# Mutating a minibinder against a CheW-like domain

Target sequence: MTRAYLIVEGSGALFALSQDAVREIVPARHFTRLPGAPAAVRGLLNVRGTLVPVLDLGAWFGHGRAGGGEGSVVIGVTEGRALGLLVDDVHEVSEFADRDFVPPGAEVTDTAVMGLGHFGDRIVLAVDLQELARQTLA

Starting binder sequence: SRKLTKEEKEEFMDEEFEAYNGAAVDLVVSGLEKGYSLEEIKKKVAEVEDDPDYIEIFFEKVKKKQ

Modelled complex:
């Protein structure tokens, strides 16, 4: 069985996000940084009058801050609550079977990493949005 | 005339509020639990949200979760 994944790019790295968790994609814009938030949390974004925290996806995984160009925020919903993921590019929706992902190696300690796959000749990191949200708000 | 229509409306808004705002509320609660200033956090929120009614409801939810 295959599942649909949104392929996104942050700081030169590719990530696969389950399409089922993606609610919408909005343009990146000014964020207000909160005291005490993790460094990769860029701040709060106002989405049609509501506040959504925004995580710099590439920075969270150690790839550096998102670029200063026109970026996007992918609004994901996990356990009924929204989290924004700041990315540099949104590529496409691709289908992957479970066998298309290999388990991360033992050196990968972040439990939000579900596996590694390929998008063309590039490595793509499958990310568990529920676990990512839990880690971000801890 | 119906009584408590505002309450019924607020209960519906509470469920919808959690779906769209709960993560932001949780992030603020976490900052407060770490000892950061509520007043500083309010100033930061005001940088991106200018609706005083929304801000009041938002911080009511923060208080309930503390």
């Amino acid at each position: 069985m295959t599942r649909a994944y949104l392929i996104v790019e942050g700081s030169g790295a590719l990530f696969a996000l389950s399409q089922d968790a993606v609610r919408e994609i909005v343009p990146a814009r000014h964020f207000t940084r909160l005291p005490g938030a993790p460094a990769a949390v860029r701040g709060l974004l106002n989405v049609r009058g509501t506040l959504v925290p925004v995580l710099d996806l590439g920075a969270w995984f150690g790839h550096g801050r998102a670029g200063g160009g026109e970026g996007s925020v992918v609004i994901g919903v996990t356990e009924g609550r929204a989290l924004g993921l700041l990315v540099d590019d949104v590529h496409e929706v691709s289908e992957f079977a479970d066998r298309d992902f290999v388990p991360p190696g033992a050196e990968v300690t972040d439990t939000a990493v579900m596996g590694l796959g390929h998008f063309g000749d590039r490595i793509v990191l499958a990310v568990d949005l529920q676990e990512l949200a839990r880690q971000t708000l801890a | 005339s119906r009584k408590l229509t505002k309450e019924e409306k607020e209960e519906f808004m509470d469920e919808e509020f959690e779906a769209y705002n709960g993560a932001a509320v949780d992030l603020v609660v976490s900052g407060l639990e770490k000892g950061y200033s509520l007043e500083e956090i309010k100033k930061k929120v005001a940088e991106v949200e200018d609706d005083p009614d929304y801000i009041e409801i938002f911080f009511e939810k923060v208080k309930k979760k503390q």

The target is a CheW-like domain-containing protein from unclassified Gemmatimonadota, possibly one domain of it. The 66-residue binder sits mostly against strands. Its helix 2 runs past the target's L34, L51, P53 and A82, helix 3 meets the target's T32 and P35, and helix 4 lies beside the target's T50 and L51.

Every structure and binding effect described here is computed by a prediction model, and none is measured in a laboratory. Mutations are always in the binder, and each variant is compared with the parent, the best design up to that point.

## L27F + E47K + E49R

What happens when L27F, E47K and E49R enter the starting design?

Prediction: Affinity falls sharply, and the variant cannot be placed reliably. In the parent, binder L27 rests against the target's L34, A37 and L137, while binder E47 and E49 hydrogen-bond to the target's T32 and N46. Extra bulk or either charge reversal could be responsible.

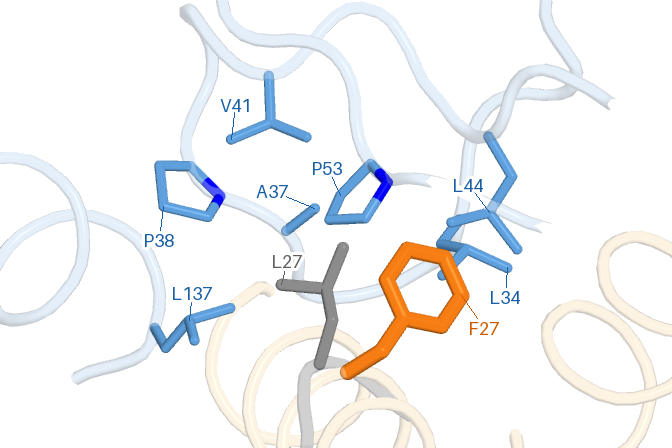
L27F on the parent's pose near target L34, A37 and L137, with the old side chain gray, the new one orange and target residues blue. Here and below, any dashes link polar atoms that lie close in one sampled model; the text goes by what most predictions agree on, which may be fewer bonds.

## E18A + S30D + Y54Q

How does the binder respond to E18A, S30D and Y54Q?

Prediction: The complex is strongly destabilized, with no dependable binding arrangement. Binder S30 has no steady contact to lose, but E18A removes a salt bridge to target R81. Y54Q removes a ring that lies against target T50 and L51 and hydrogen-bonds to the latter's backbone, a reach glutamine probably cannot match.

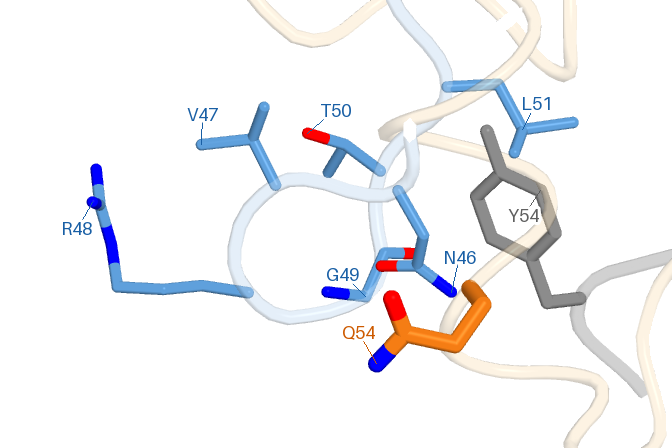
Y54Q laid onto the parent's pose, beside target T50 and L51.

## A23V + V28I

What does an extra pair of carbons from A23V, and one more from V28I, do?

Prediction: Affinity falls. Binder V23 adds target R81 to its neighbors P53 and L137, and binder I28 closes on target L34, while binder E49 slips off target L51. The added contacts do not explain the decline, although valine's branched side chain is a poorer fit for a helix than alanine's.

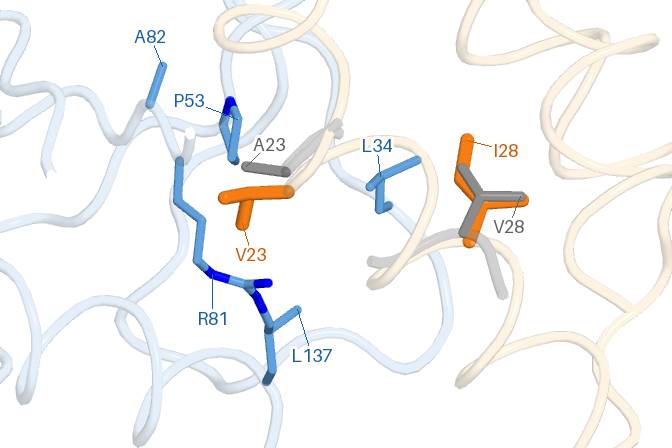
A23V and V28I near target L34, P53, R81 and L137.

## F12R + G31L + E49Q

Where does the combination of F12R, G31L and E49Q lead?

Prediction: It stabilizes the complex and becomes the parent. Binder L31 reaches target L34 and G36, plausibly covering nonpolar surface that glycine leaves open. Binder Q49 stays against target L51 but shifts its hydrogen bond from target N46 to the backbone of target G49. Binder position 12 makes no steady contact either way, and no single mutation can claim the gain.

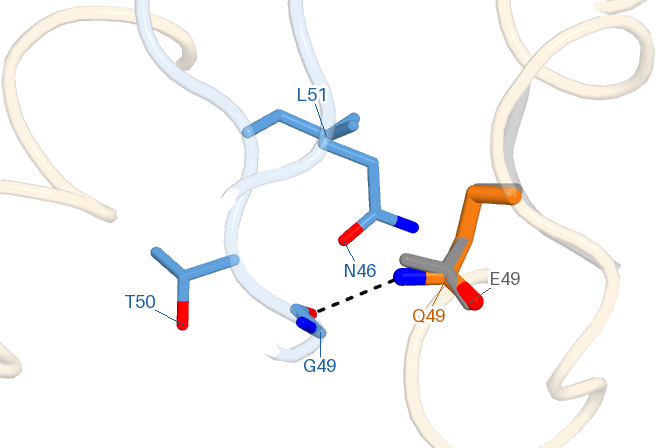
E49Q among target N46, G49, T50 and L51.

## F17E + Y20F + L27Q

How do F17E, Y20F and L27Q compare with this parent?

Prediction: Affinity drops. Binder F20 keeps much of the tyrosine's nonpolar seat on target V47, V52, I75 and A82, but has no hydroxyl to hydrogen-bond to target E24. Binder Q27 still meets target L34, now with a polar group, and binder position 17 only grazes target T50 in both designs. The missing bond and the added polarity are both plausible costs.

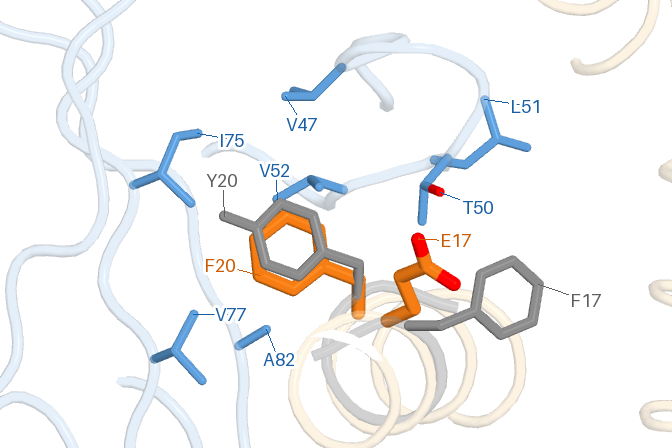
Y20F and F17E near target V47, T50, V52, I75 and A82.

## A23E + L27F + K44V

What follows from A23E, L27F and K44V?

Prediction: The complex is greatly destabilized, and its geometry becomes uncertain. A23E puts a charge where the binder meets target P53, and L27F enlarges the side chain facing target L34. K44V shortens a residue that lies along target T32 and R33. Crowding on helix 2 is one possible reading.

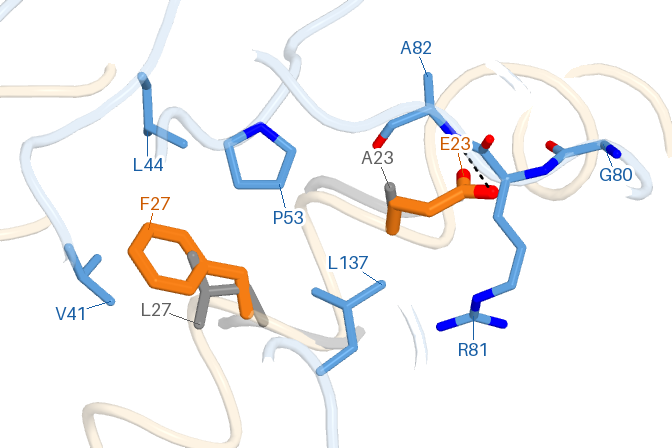
L27F and A23E near target L44, P53, A82 and L137.

## V28M + Y36H

Which way do V28M and Y36H move affinity?

Prediction: Affinity falls. Binder M28 makes fuller contact with target L34 than valine does, and binder H36 keeps the tyrosine's partners, target P35 and G36. The contacts offer no clear cause, though histidine presents a smaller, more polar ring to the proline.

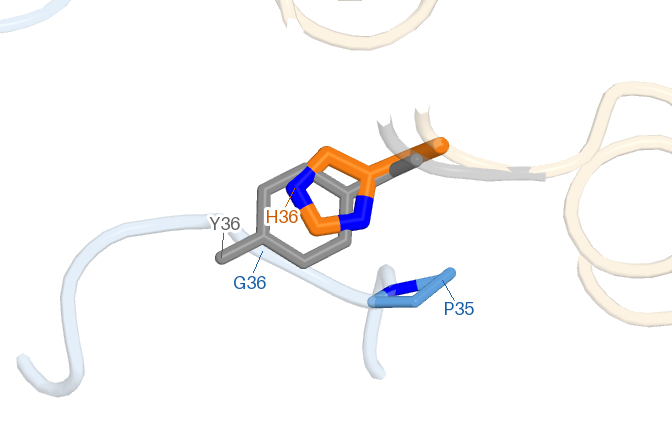
Y36H beside target P35 and G36.

## E16D + A23S

What comes of E16D together with A23S?

Prediction: Affinity rises, and both mutations are carried forward. Binder D16 keeps the salt bridge to target R23 and now also nestles against it. Binder S23 stays on target P53 while adding contact with target A82 and a hydrogen bond to its backbone. Serine seems to supply a polar partner with little added bulk, but the pair shares the credit.

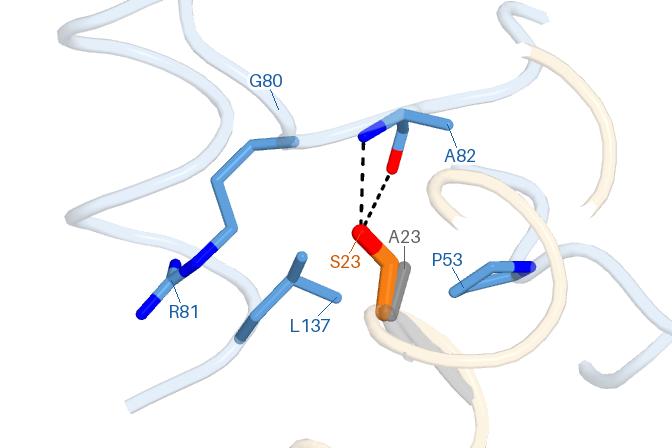
A23S near target P53, R81 and A82.

## L27A + V48S

What is the effect of shrinking side chains with L27A and V48S?

Prediction: Affinity falls steeply, and no trustworthy placement emerges. Alanine gives up most of the leucine that touches target L34, and serine replaces a valine that sits against target T32. The backbone hydrogen bond from binder position 48 to target N46 needs no particular side chain, so lost nonpolar contact is the likelier explanation.

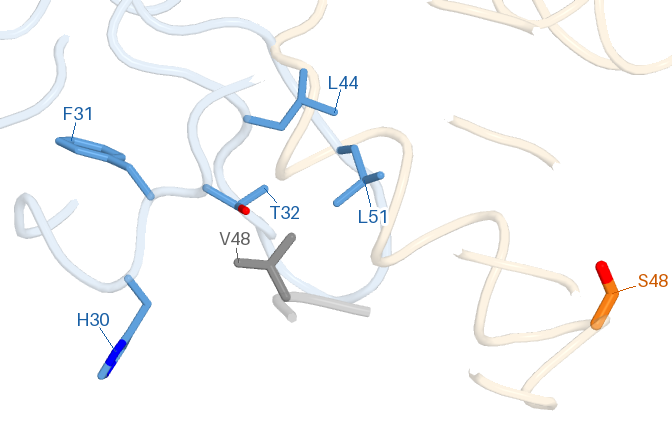
V48S laid onto the parent's pose, near target H30, F31 and T32.

## F17L + E40Y

How does the complex take F17L and E40Y?

Prediction: It is stabilized, making this variant the parent. Binder L17 keeps target T50 and lets go of target R48. Binder Y40 settles against target P35, which glutamate only brushes, and aromatic rings generally suit proline well. Binder A24 also gains target V52, and binder L27 gains target R42 and P53, so a closer seating of helix 2 may contribute.

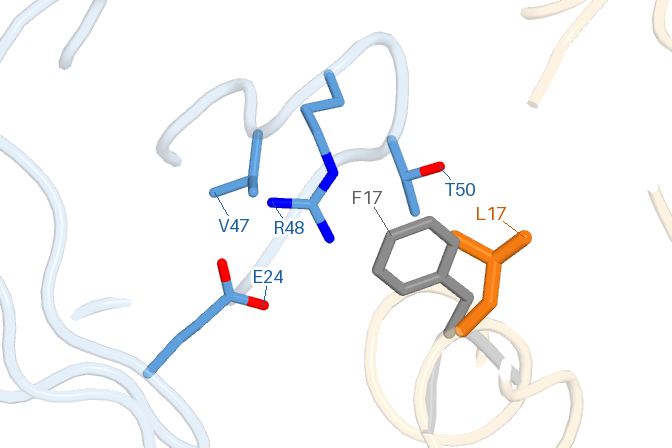
F17L near target V47, R48 and T50.

## L27R + L31Y

What results from replacing leucines through L27R and L31Y?

Prediction: A large fall in affinity. Binder R27 leaves target L34 and R42 for target T136 and L137, forming hydrogen bonds to the threonine. Binder Y31 remains on target L34, while binder A24 loses target V52. The new polar bonds apparently do not make up for the nonpolar fit of the leucines.

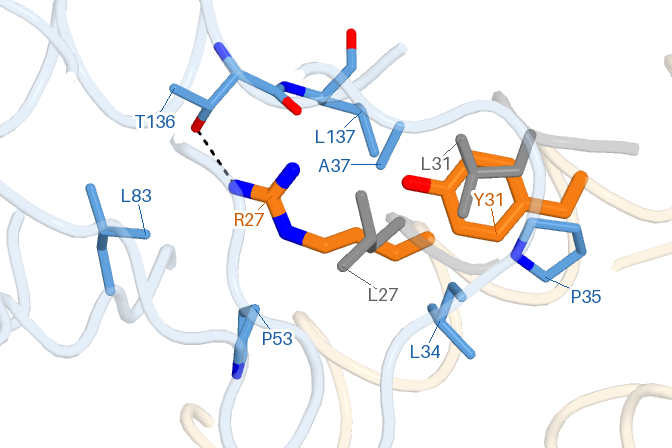
L27R and L31Y near target L34, P53, T136 and L137.

## S23F + K34Q + Y36N

How does the binder fare with S23F, K34Q and Y36N?

Prediction: The complex is heavily destabilized. Binder F23 spreads onto target L83, A133, T136 and L137, but the hydrogen bond to target A82 disappears. Binder Q34 escapes the like charge of target R42 yet loses the backbone bond to target A138, and binder N36 scarcely reaches target P35. Binder D16 also loses its salt bridge, suggesting that the large ring may shift helix 2.

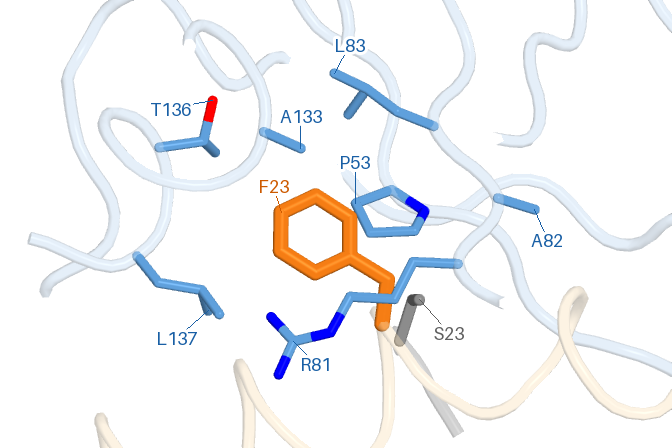
S23F among target P53, A82, L83, T136 and L137.

## D16E + A19Y + K34A

What do D16E, A19Y and K34A do together?

Prediction: Affinity drops a long way. Binder E16 loses the salt bridge to target R23, although glutamate makes it in an earlier parent, so length alone is an unlikely cause. Binder Y19 only skims target G80 despite its size. Binder A34 has no steady partner, and neither it nor binder S30 bonds to the backbone of target A138.

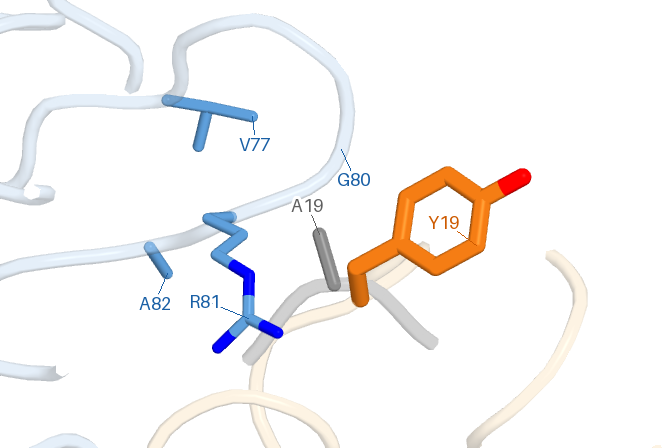
A19Y near target V77, G80, R81 and A82.

## R12M + Y20N + Y54F

What is the outcome of R12M, Y20N and Y54F?

Prediction: The complex is severely destabilized. Binder N20 has no steady contact, giving up the hydrogen bond to target E24 and the nonpolar patch of target V52, I75, V77 and A82. Binder F54, lacking a hydroxyl, loses the backbone bond to target L51 and moves to target G49. Binder position 12 stays out of contact, which points to the two tyrosines.

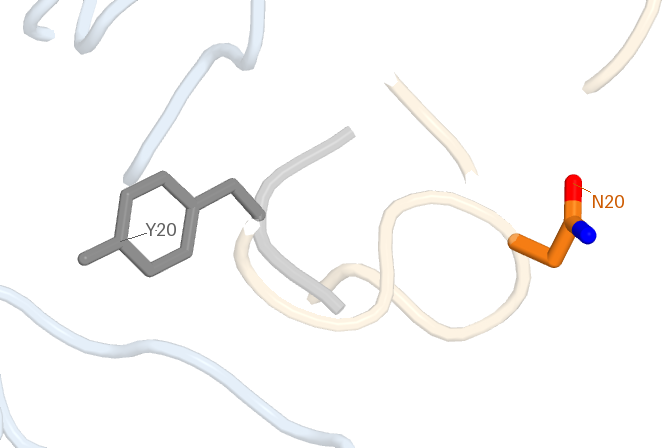
Y20N with the parent laid onto the variant's pose, where no target residue is near enough to draw.

## A24K + Y36R

How do the positive charges of A24K and Y36R affect binding?

Prediction: Affinity plunges, leaving the binder without a well-defined position. Binder A24 fits against target L51 and V52, where a long, charged lysine probably finds neither room nor a partner. Y36R also removes the ring beside target P35 and G36.

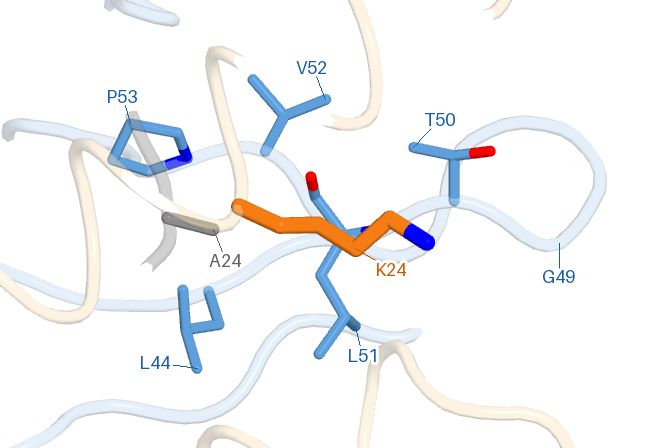
A24K laid onto the parent's pose, near target L51, V52 and P53.

## R2K + D16K + I55L

What changes with R2K, D16K and I55L?

Prediction: Affinity falls. Binder positions 2 and 55 have no steady target contact before or after. Binder K16 replaces the salt-bridge partner of target R23 with a like charge and disengages, the most direct explanation. Binder L27 also loses target R42 and P53.

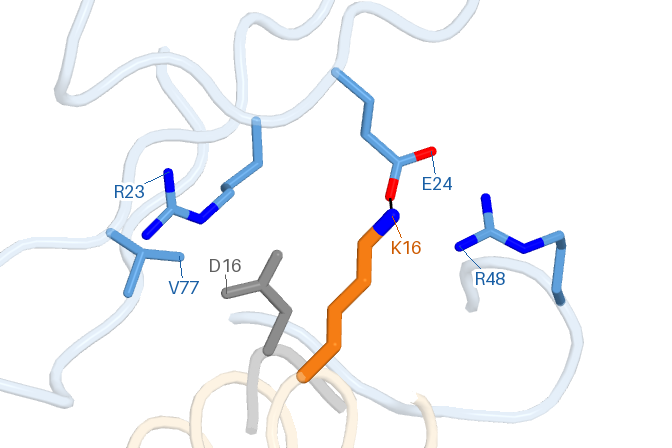
D16K near target R23, E24 and R48.

## L31F + Y54P

Where do L31F and Y54P leave the design?

Prediction: The complex is much destabilized. Binder F31 touches target L34 just as leucine does. Binder P54, however, loses both the contact with target T50 and L51 and the backbone hydrogen bond. Proline may also distort helix 4, since it lacks the amide hydrogen that helices use.

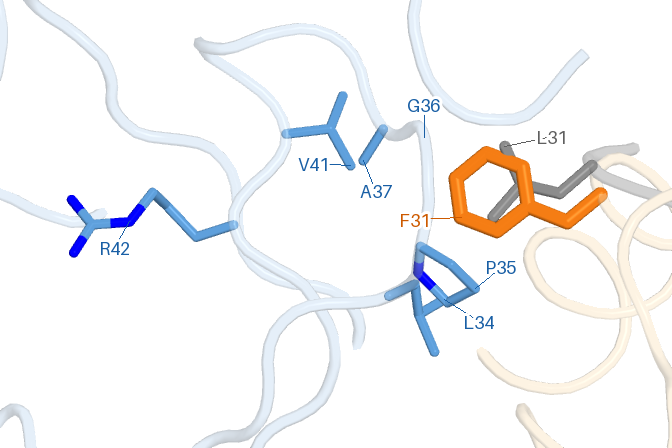
L31F near target L34, P35 and G36.

## R12N + A24L

What happens with R12N and A24L?

Prediction: Affinity falls sharply. Binder position 12 again makes no steady contact. Binder L24 keeps target L51 but trades target V52 for L44, and binder L27 loses target R42 and P53. Even an uncharged side chain of this size seems to prop helix 2 out of its seat.

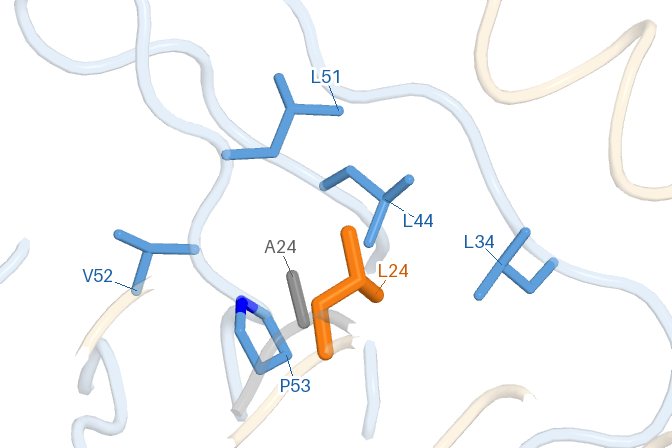
A24L among target L44, L51, V52 and P53.

## The resulting design

The best design is the variant that introduces F17L + E40Y. Relative to the start it carries F12R + E16D + F17L + A23S + G31L + E40Y + E49Q. Its interface is modelled with confidence, and its predicted affinity is far higher.

Final binder sequence: SRKLTKEEKEERMDEDLEAYNGSAVDLVVSLLEKGYSLEYIKKKVAEVQDDPDYIEIFFEKVKKKQ

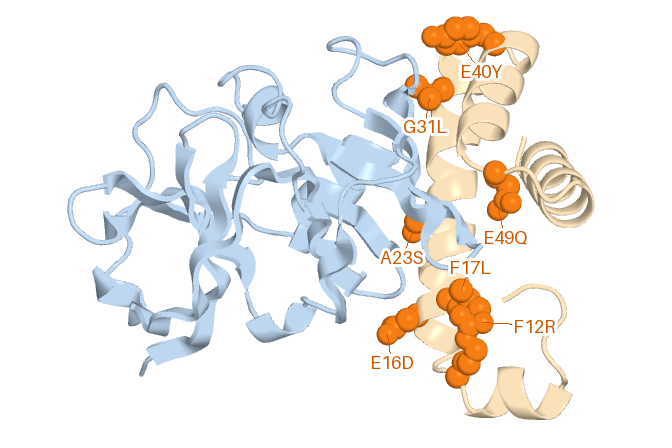
The whole final complex, with the target pale blue, the binder pale orange and side chains that differ from the start as orange spheres.

## What this target wants

The predictions favor a closely seated helix 2, with small residues at its center. Binder S23 meets target P53 and bonds to the backbone of target A82, while binder A24 fits against target L51 and V52. Around them, the preferred side chains are leucines at binder positions 27 and 31, covering target L34, and an acid at binder position 16, opposite target R23.

The predictions also favor tyrosines that offer both a ring and a hydroxyl. Binder Y20 covers target V52, I75 and V77 while bonding to target E24, and binder Y54 lies on target T50 and L51 while bonding to the backbone there. At the edge, binder Y36 and Y40 flank target P35, binder V48 rests on target T32, and binder Q49 bonds to the backbone of target G49.

Designs are predicted to bind less well when they enlarge binder position 23 beyond serine or 24 beyond alanine, replace L27, Y20, Y36 or Y54, or put a positive charge at 16. Because every variant combines mutations, these preferences remain inferences. Across them, a close fit appears to matter more than touching additional target residues.